# Reading the interface between an antibody Fv and TnpW

The target is the bacterial transposon-encoded protein TnpW: MHEEKVTLKLDRYECGIIFHSLKDKRNQLLETNQDTELVEDVLMKVIEGMEQLPEKERKGRWHREER

The starting Fv, with VH and VL each numbered sequentially: VH: EVQLVESGGGLVQPGGSLRLSCAASGFTFSYSAMNWVRQAPGKGLEWVGEIRKRSPDYTTHYAESVKGRFTISRDDSKNSLYLQMNSLKTEDTAVYYCARGFKFAGLEAGGQGGGPPWGQGTTVTVSS VL: DIVMTQTPLSLSVTPGQPASISCKSSQSLKPYMGFIFLNWVLQKPGQSPQRLIYEVSNRDSGVPDRFSGSGSGTDFTLKISRVEAEDVGVYYCMQANKGSTFGQGTKLEIK

All structures and binding effects here are computed rather than measured, and they may be mistaken.

## 1. VH F104E + A105M

What happens when two neighbors in CDR-H3 change together, as in VH F104E + A105M? Predicted affinity decreases, and the starting design remains the parent sequence. In the parent, VH F104 rests against target E40, L43 and M44, while the backbone of VH A105 hydrogen-bonds to E40. The mutant cannot be placed reliably on the target. A carboxylate would plausibly be unwelcome on this partly greasy, partly acidic patch, but either edit could be responsible.

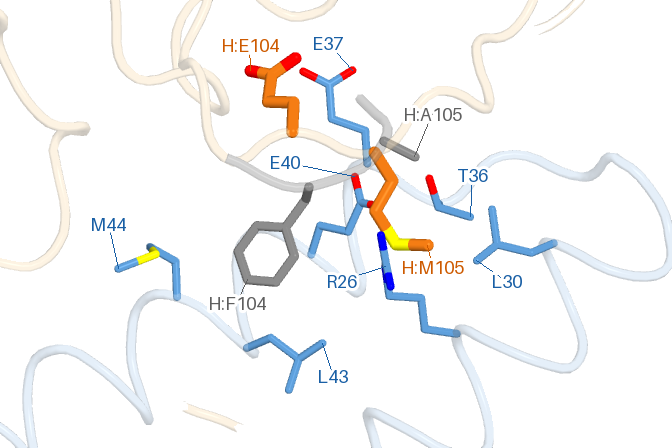
VH F104E + A105M laid onto the parent's pose near target E40, L43 and M44, with old side chains gray, new ones orange and target residues blue. Each close-up shows one of several predicted models, with close polar atoms joined by dashes; the text follows the consensus of the predictions, so the two can differ.

## 2. VH Y31H

Does a smaller ring in CDR-H1, VH Y31H, make a difference? Predicted affinity stays about the same, and the edit is not kept. The tyrosine lies against target L38, whereas the histidine only grazes target E37. The contact with L38 therefore seems to contribute little.

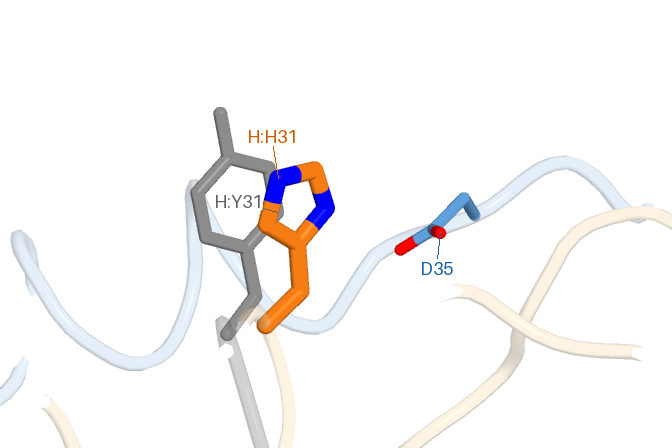
VH Y31H near target D35, with the parent laid onto the mutant's pose.

## 3. VL M33L

Can leucine stand in for methionine in CDR-L1, through VL M33L? The swap is computed to be unfavorable, so methionine stays. VL M33 nestles against target F19 and M50, and the mutant has no trustworthy pose to compare. Both side chains are hydrophobic, which suggests that shape matters: a branched leucine may not reach where a flexible methionine can.

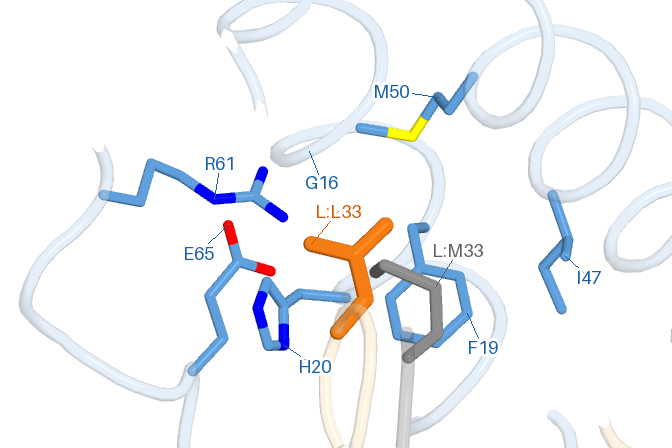
VL M33L with target F19, I47 and M50.

## 4. VH R52K + P56L

How does CDR-H2 respond to VH R52K + P56L? Predicted affinity decreases, leaving the parent sequence in place. VH R52 forms a salt bridge with target E48, and VH P56 just brushes target K5. Lysine keeps the charge with a different geometry, and removing proline frees the backbone. Either could cause the loss, and the mutant's placement is too uncertain to tell.

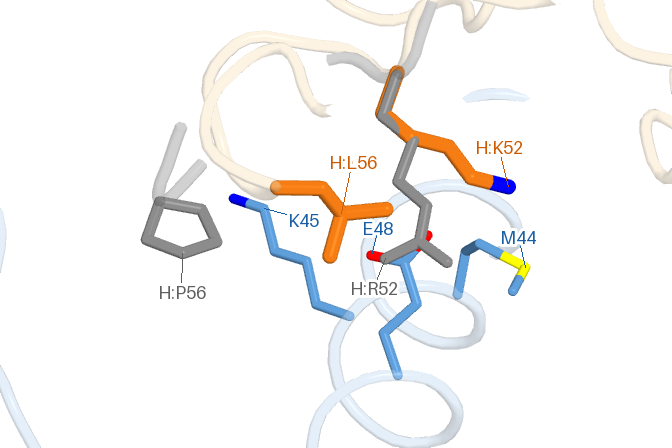
VH R52K + P56L laid onto the parent's pose beside target M44, K45 and E48.

## 5. VH Y58L + L107N

What about VH Y58L + L107N, in CDR-H2 and CDR-H3 respectively? The pair is computed to be roughly neutral and is set aside. Neither residue at VH 58 makes lasting contact with the target. VH L107 skims the surface around target L30 and T36, while N107 hydrogen-bonds to T36 through its backbone. Elsewhere, VH R54 stops packing against target E3, so small gains and losses may cancel.

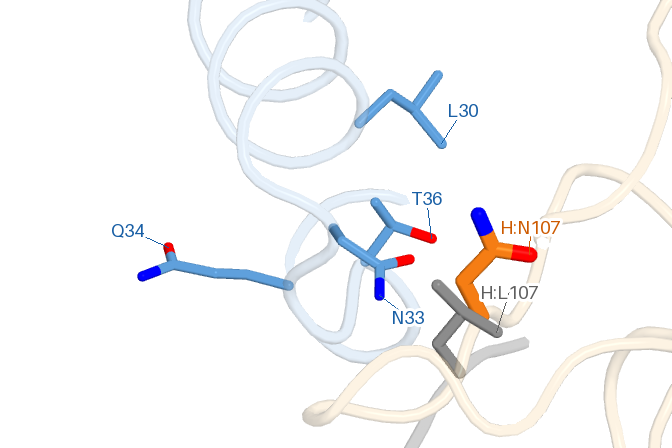
VH L107N with target L30, N33, Q34 and T36.

## 6. VH P56F

What does an aromatic ring do in place of the CDR-H2 proline, as in VH P56F? Predicted affinity increases, and this mutant becomes the parent sequence. Proline hardly reaches target K5, but phenylalanine lies across target D41, M44 and K45. These share one face of a helix, where the methionine and the carbon portions of the charged side chains offer a nonpolar surface. Covering it probably accounts for the gain.

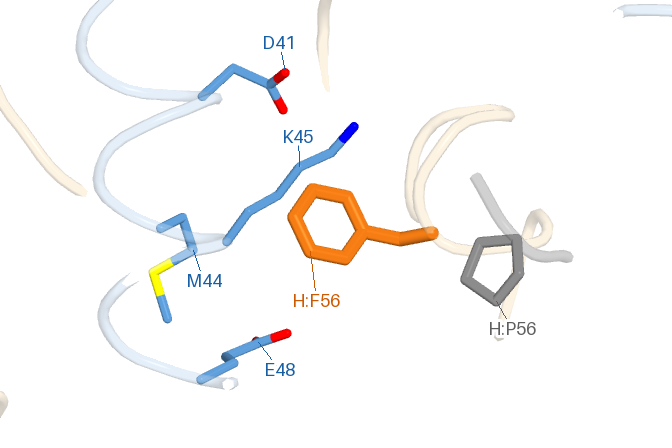
VH P56F near target D41, M44 and K45, with the previous binder laid onto the new pose.

## 7. VH L107R + E108T

Suppose CDR-H3 becomes more positive through VH L107R + E108T: what follows? The pair is computed to be favorable, and both edits are carried forward. Like leucine in the current parent, VH R107 contacts target L30 and T36 and makes backbone hydrogen bonds with T36. It adds a hydrogen bond to target N33. VH E108 grazes target D35, and T108 sits lightly by D35 and E37. The charge shift likely suits this acidic stretch, though neither edit can be credited alone.

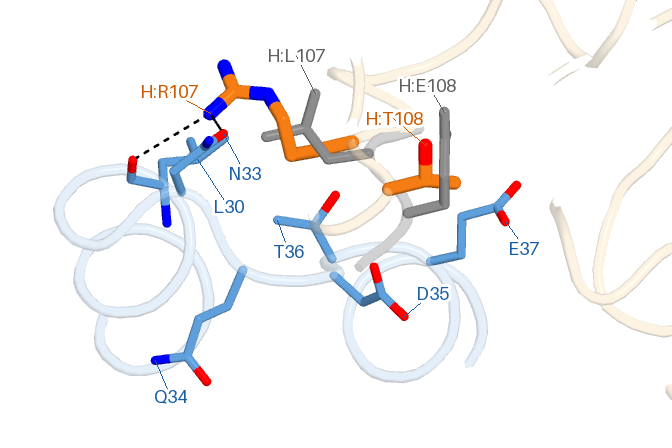
VH L107R + E108T with target L30, N33, D35, T36 and E37.

## 8. VH R52F + R107L

What if arginines in CDR-H2 and CDR-H3 turn hydrophobic, in VH R52F + R107L? Predicted affinity decreases, and both arginines stay. VH F52 loses the salt bridge to target E48 and finds no stable replacement. VH L107 retains the packing and backbone bonding around target T36 but gives up N33. VL F37 also loses contact with target M44. The missing salt bridge is a reasonable suspect, although this mutant does not isolate it.

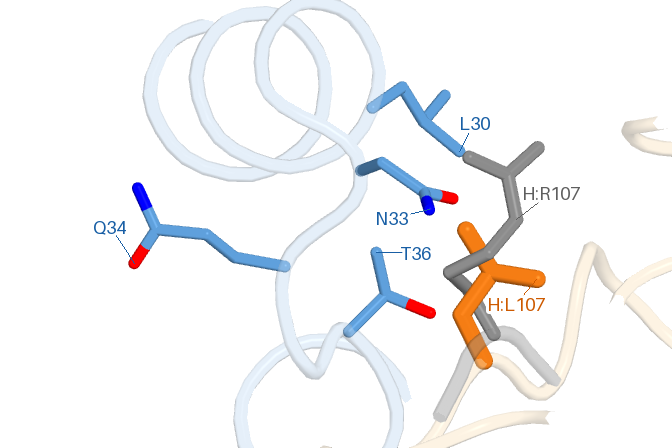
VH R107L with target L30, N33, Q34 and T36.

## 9. VH R107K

Does it matter which cation occupies this CDR-H3 site, as VH R107K asks? Predicted affinity is essentially unchanged, and the parent sequence keeps arginine. Lysine preserves the contacts with target L30 and T36, backbone hydrogen bonds included, but lacks the bond to target N33. That bond thus appears dispensable.

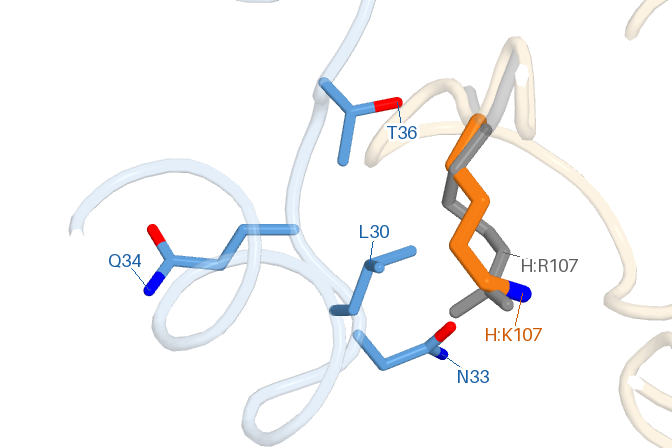
VH R107K beside target L30, N33 and T36.

## 10. VH F104Y

What is the effect of adding just a hydroxyl in CDR-H3, with VH F104Y? It is computed to be unfavorable, and phenylalanine is retained. Tyrosine still sits against target E40, L43 and M44, and even hydrogen-bonds to the M44 backbone. Farther away, VL Y32 gains contact with target R58, while VH R54 loses its salt bridge to target E3. The local contacts do not explain the decline, though stripping water from the hydroxyl may cost more than its bond repays.

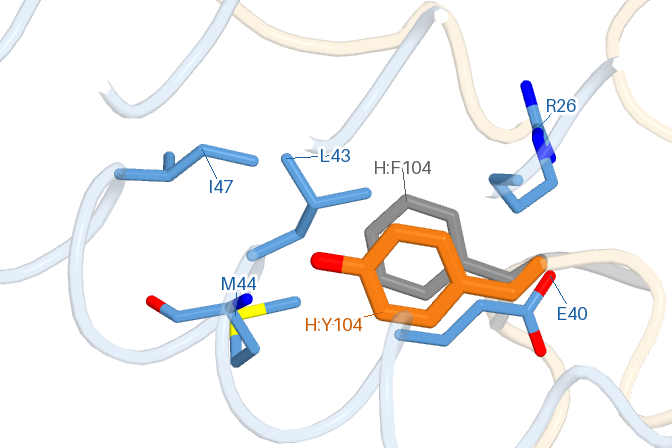
VH F104Y with target E40, L43, M44 and I47.

## 11. VH F104T

How does a small polar residue fare at the same site, in VH F104T? Predicted affinity decreases, so the edit is dropped. Threonine hydrogen-bonds to target E40 but gives up the ring's packing against E40, L43 and M44. Backbone bonds from VH G106 to target E40 and from VH R107 to target T36 also vanish, despite some new VL contacts. The ring may both cover the helix and position the rest of its loop.

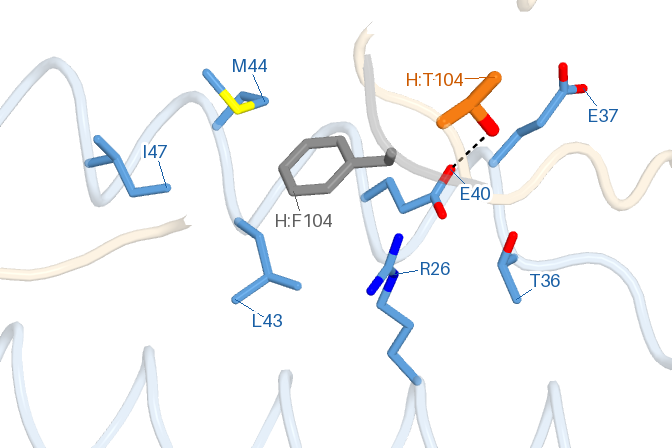
VH F104T with target T36, E40, L43 and M44.

## 12. VH K53N + F104Y

What if the CDR-H3 tyrosine comes with a CDR-H2 edit, as VH K53N + F104Y? This mutant is computed to be unfavorable and is not kept. VH K53 both packs and forms a salt bridge with target D41, where asparagine offers only a hydrogen bond. VH Y104 now contacts target E40 but neither L43 nor M44. Both losses may matter, and a new salt bridge from VH K103 to target E48 apparently cannot offset them.

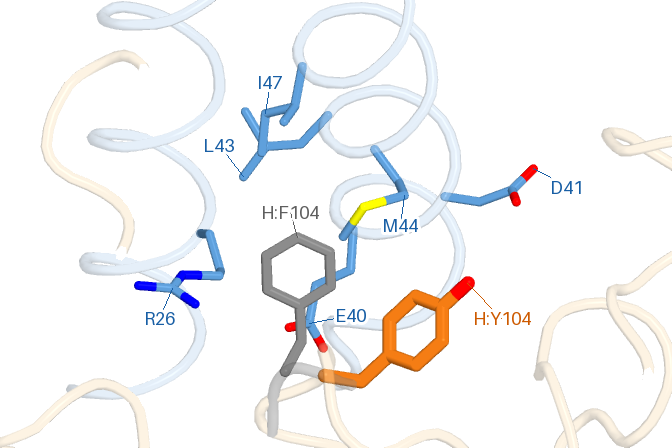
VH F104Y in the double mutant, with target E40, D41, L43 and M44.

## 13. VH S55D + F104I

Where does VH S55D + F104I lead, with an acid in CDR-H2 and a branched hydrophobe in CDR-H3? Predicted affinity decreases sharply, and the parent sequence stands. VH S55 hydrogen-bonds to target D41. Aspartate forms salt bridges with target K5 and K45, but also puts negative charge beside D41. VH I104 makes only glancing contact with target E40, and VH F56 comes off target M44. Repulsion and lost packing probably outweigh the new ion pairs, in unknown shares.

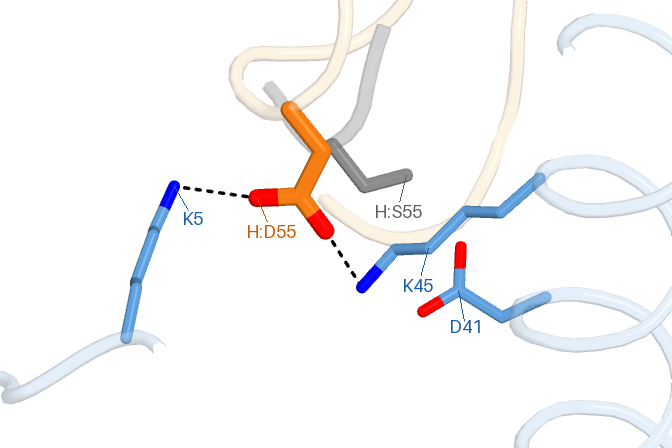
VH S55D near target K5, D41 and K45, with the parent laid onto the mutant's pose.

## 14. VH F104N + VL Y32M

What comes of editing CDR-H3 and CDR-L1 together, with VH F104N + VL Y32M? The combination is computed to be unfavorable, and neither edit is adopted. Asparagine merely brushes target R26 and E40, abandoning L43 and M44. VL M32 keeps the tyrosine's contact with target E51 and adds I47. Given the earlier single edits at VH 104, losing the ring is the likelier cause.

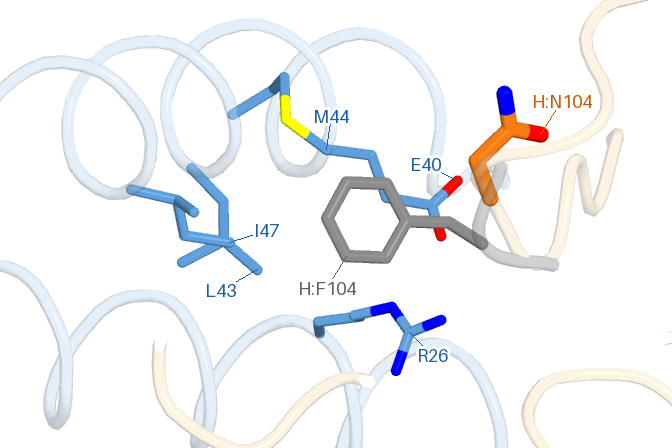
VH F104N with target R26, E40, L43 and M44.

## 15. VL Y32K

And a lysine at that CDR-L1 position, VL Y32K? Predicted affinity increases, and the edit joins the parent sequence. Tyrosine simply leans on target E51, whereas lysine forms a salt bridge with it and lays its carbon chain against target I47. VL F35 loses its own contact with I47. Lysine seems to suit the site because it can serve a hydrophobic residue and a neighboring acid at once.

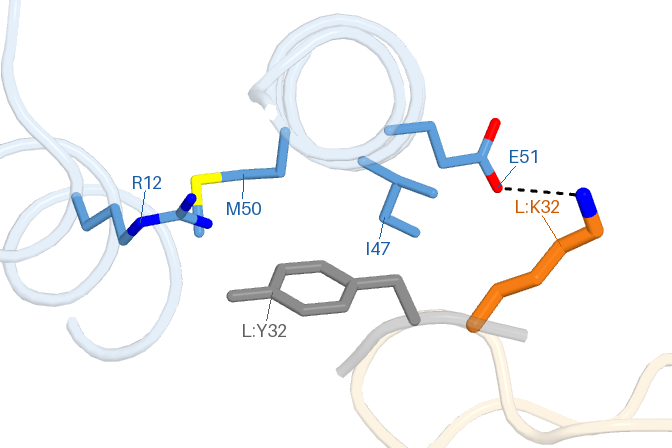
VL Y32K with target I47, M50 and E51.

## 16. VH A105R

What does another arginine do in CDR-H3, through VH A105R? The edit is computed to be about neutral, so alanine stays. Arginine keeps the backbone bond to target E40, reaches target L30, and hydrogen-bonds to N33, T36 and the Q34 backbone. Meanwhile VH R107 loses its hold on L30 and N33 and part of its backbone bonding to T36. The arginines appear to compete for the same surface.

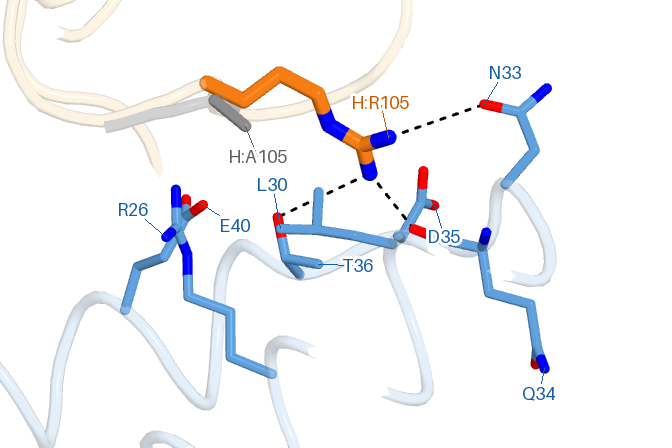
VH A105R with target L30, N33, Q34, T36 and E40.

## 17. VH F56L + VL I36T

How do smaller side chains in CDR-H2 and CDR-L1 perform, in VH F56L + VL I36T? They are computed to be strongly unfavorable and are discarded. VH F56 spans target D41, M44 and K45, but leucine reaches only K45. VL 36 has no persistent target contact in either form, though VL F35 replaces VL K32 against target I47. Lost aromatic coverage is a plausible cause, but an indirect effect of VL I36T on its loop remains possible.

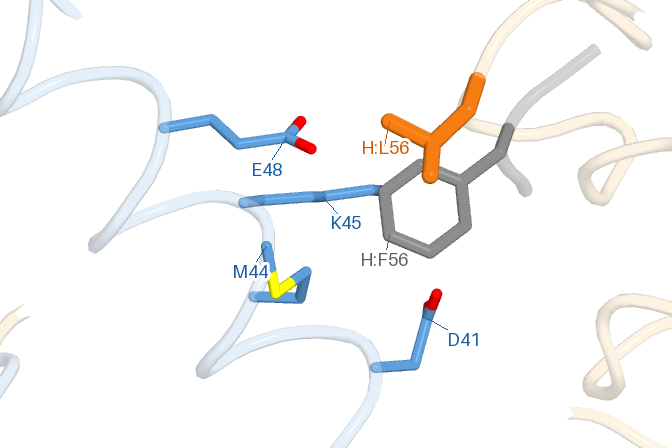
VH F56L with target D41, M44, K45 and E48.

## 18. VL M33F

What if the CDR-L1 methionine becomes aromatic, with VL M33F? Predicted affinity decreases, and the parent sequence is unchanged. Methionine touches target F19, I47 and M50, while phenylalanine keeps only F19 and M50. Next door, VL K32 loses both target I47 and its salt bridge to E51. New contacts elsewhere with target L43 and E37 do not seem to compensate. As with leucine, a less adaptable shape may fit this site poorly.

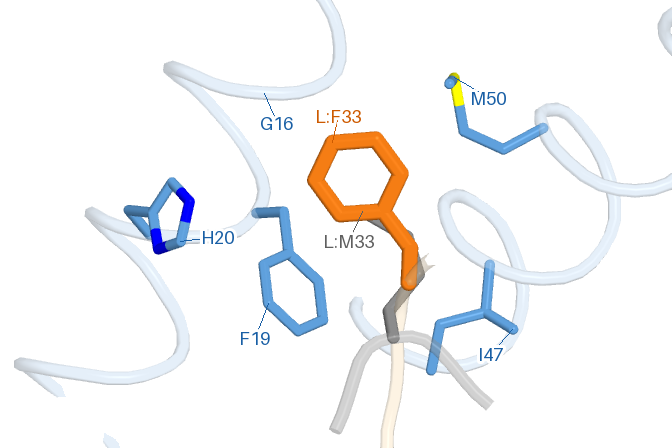
VL M33F with target F19, I47 and M50.

## What does TnpW want from a binder?

The best design combines VH P56F + L107R + E108T with VL Y32K: VH: EVQLVESGGGLVQPGGSLRLSCAASGFTFSYSAMNWVRQAPGKGLEWVGEIRKRSFDYTTHYAESVKGRFTISRDDSKNSLYLQMNSLKTEDTAVYYCARGFKFAGRTAGGQGGGPPWGQGTTVTVSS VL: DIVMTQTPLSLSVTPGQPASISCKSSQSLKPKMGFIFLNWVLQKPGQSPQRLIYEVSNRDSGVPDRFSGSGSGTDFTLKISRVEAEDVGVYYCMQANKGSTFGQGTKLEIK

Its predicted affinity is far higher than that of the starting design, and its interface is modelled with moderate confidence.

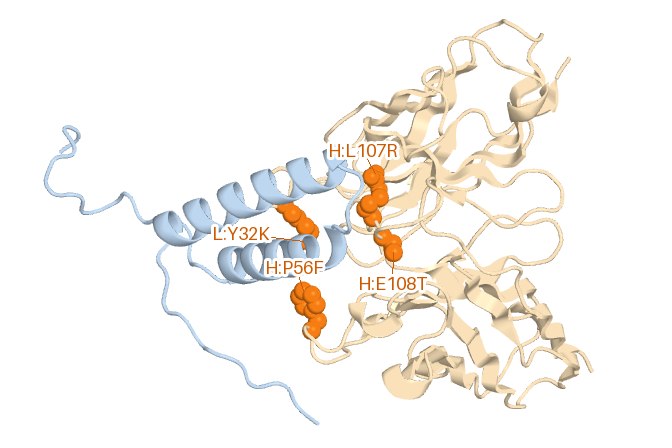
The whole final complex, with the target pale blue, the binder pale orange and side chains that differ from the start as orange spheres.

The predictions favor phenylalanine at VH 104 and VH 56, covering the target helix around M44, and a flexible methionine at VL 33 against target F19, I47 and M50.

Around this nonpolar core, they favor positive side chains facing the target's acids. VL K32, paired with target E51, has the most direct support. VH R52 and K53 pair with target E48 and D41, but are changed only alongside other residues. Near target L30 and T36, arginine or lysine serves about equally at VH 107, accompanied by a neutral residue at VH 108.

The predictions argue against replacing VH F104, even with tyrosine, and against leucine or phenylalanine at VL 33. Less directly, they discourage shrinking VH F56 or placing an acid beside target D41. Finally, a new contact brings little predicted benefit when it displaces one that a neighbor already makes.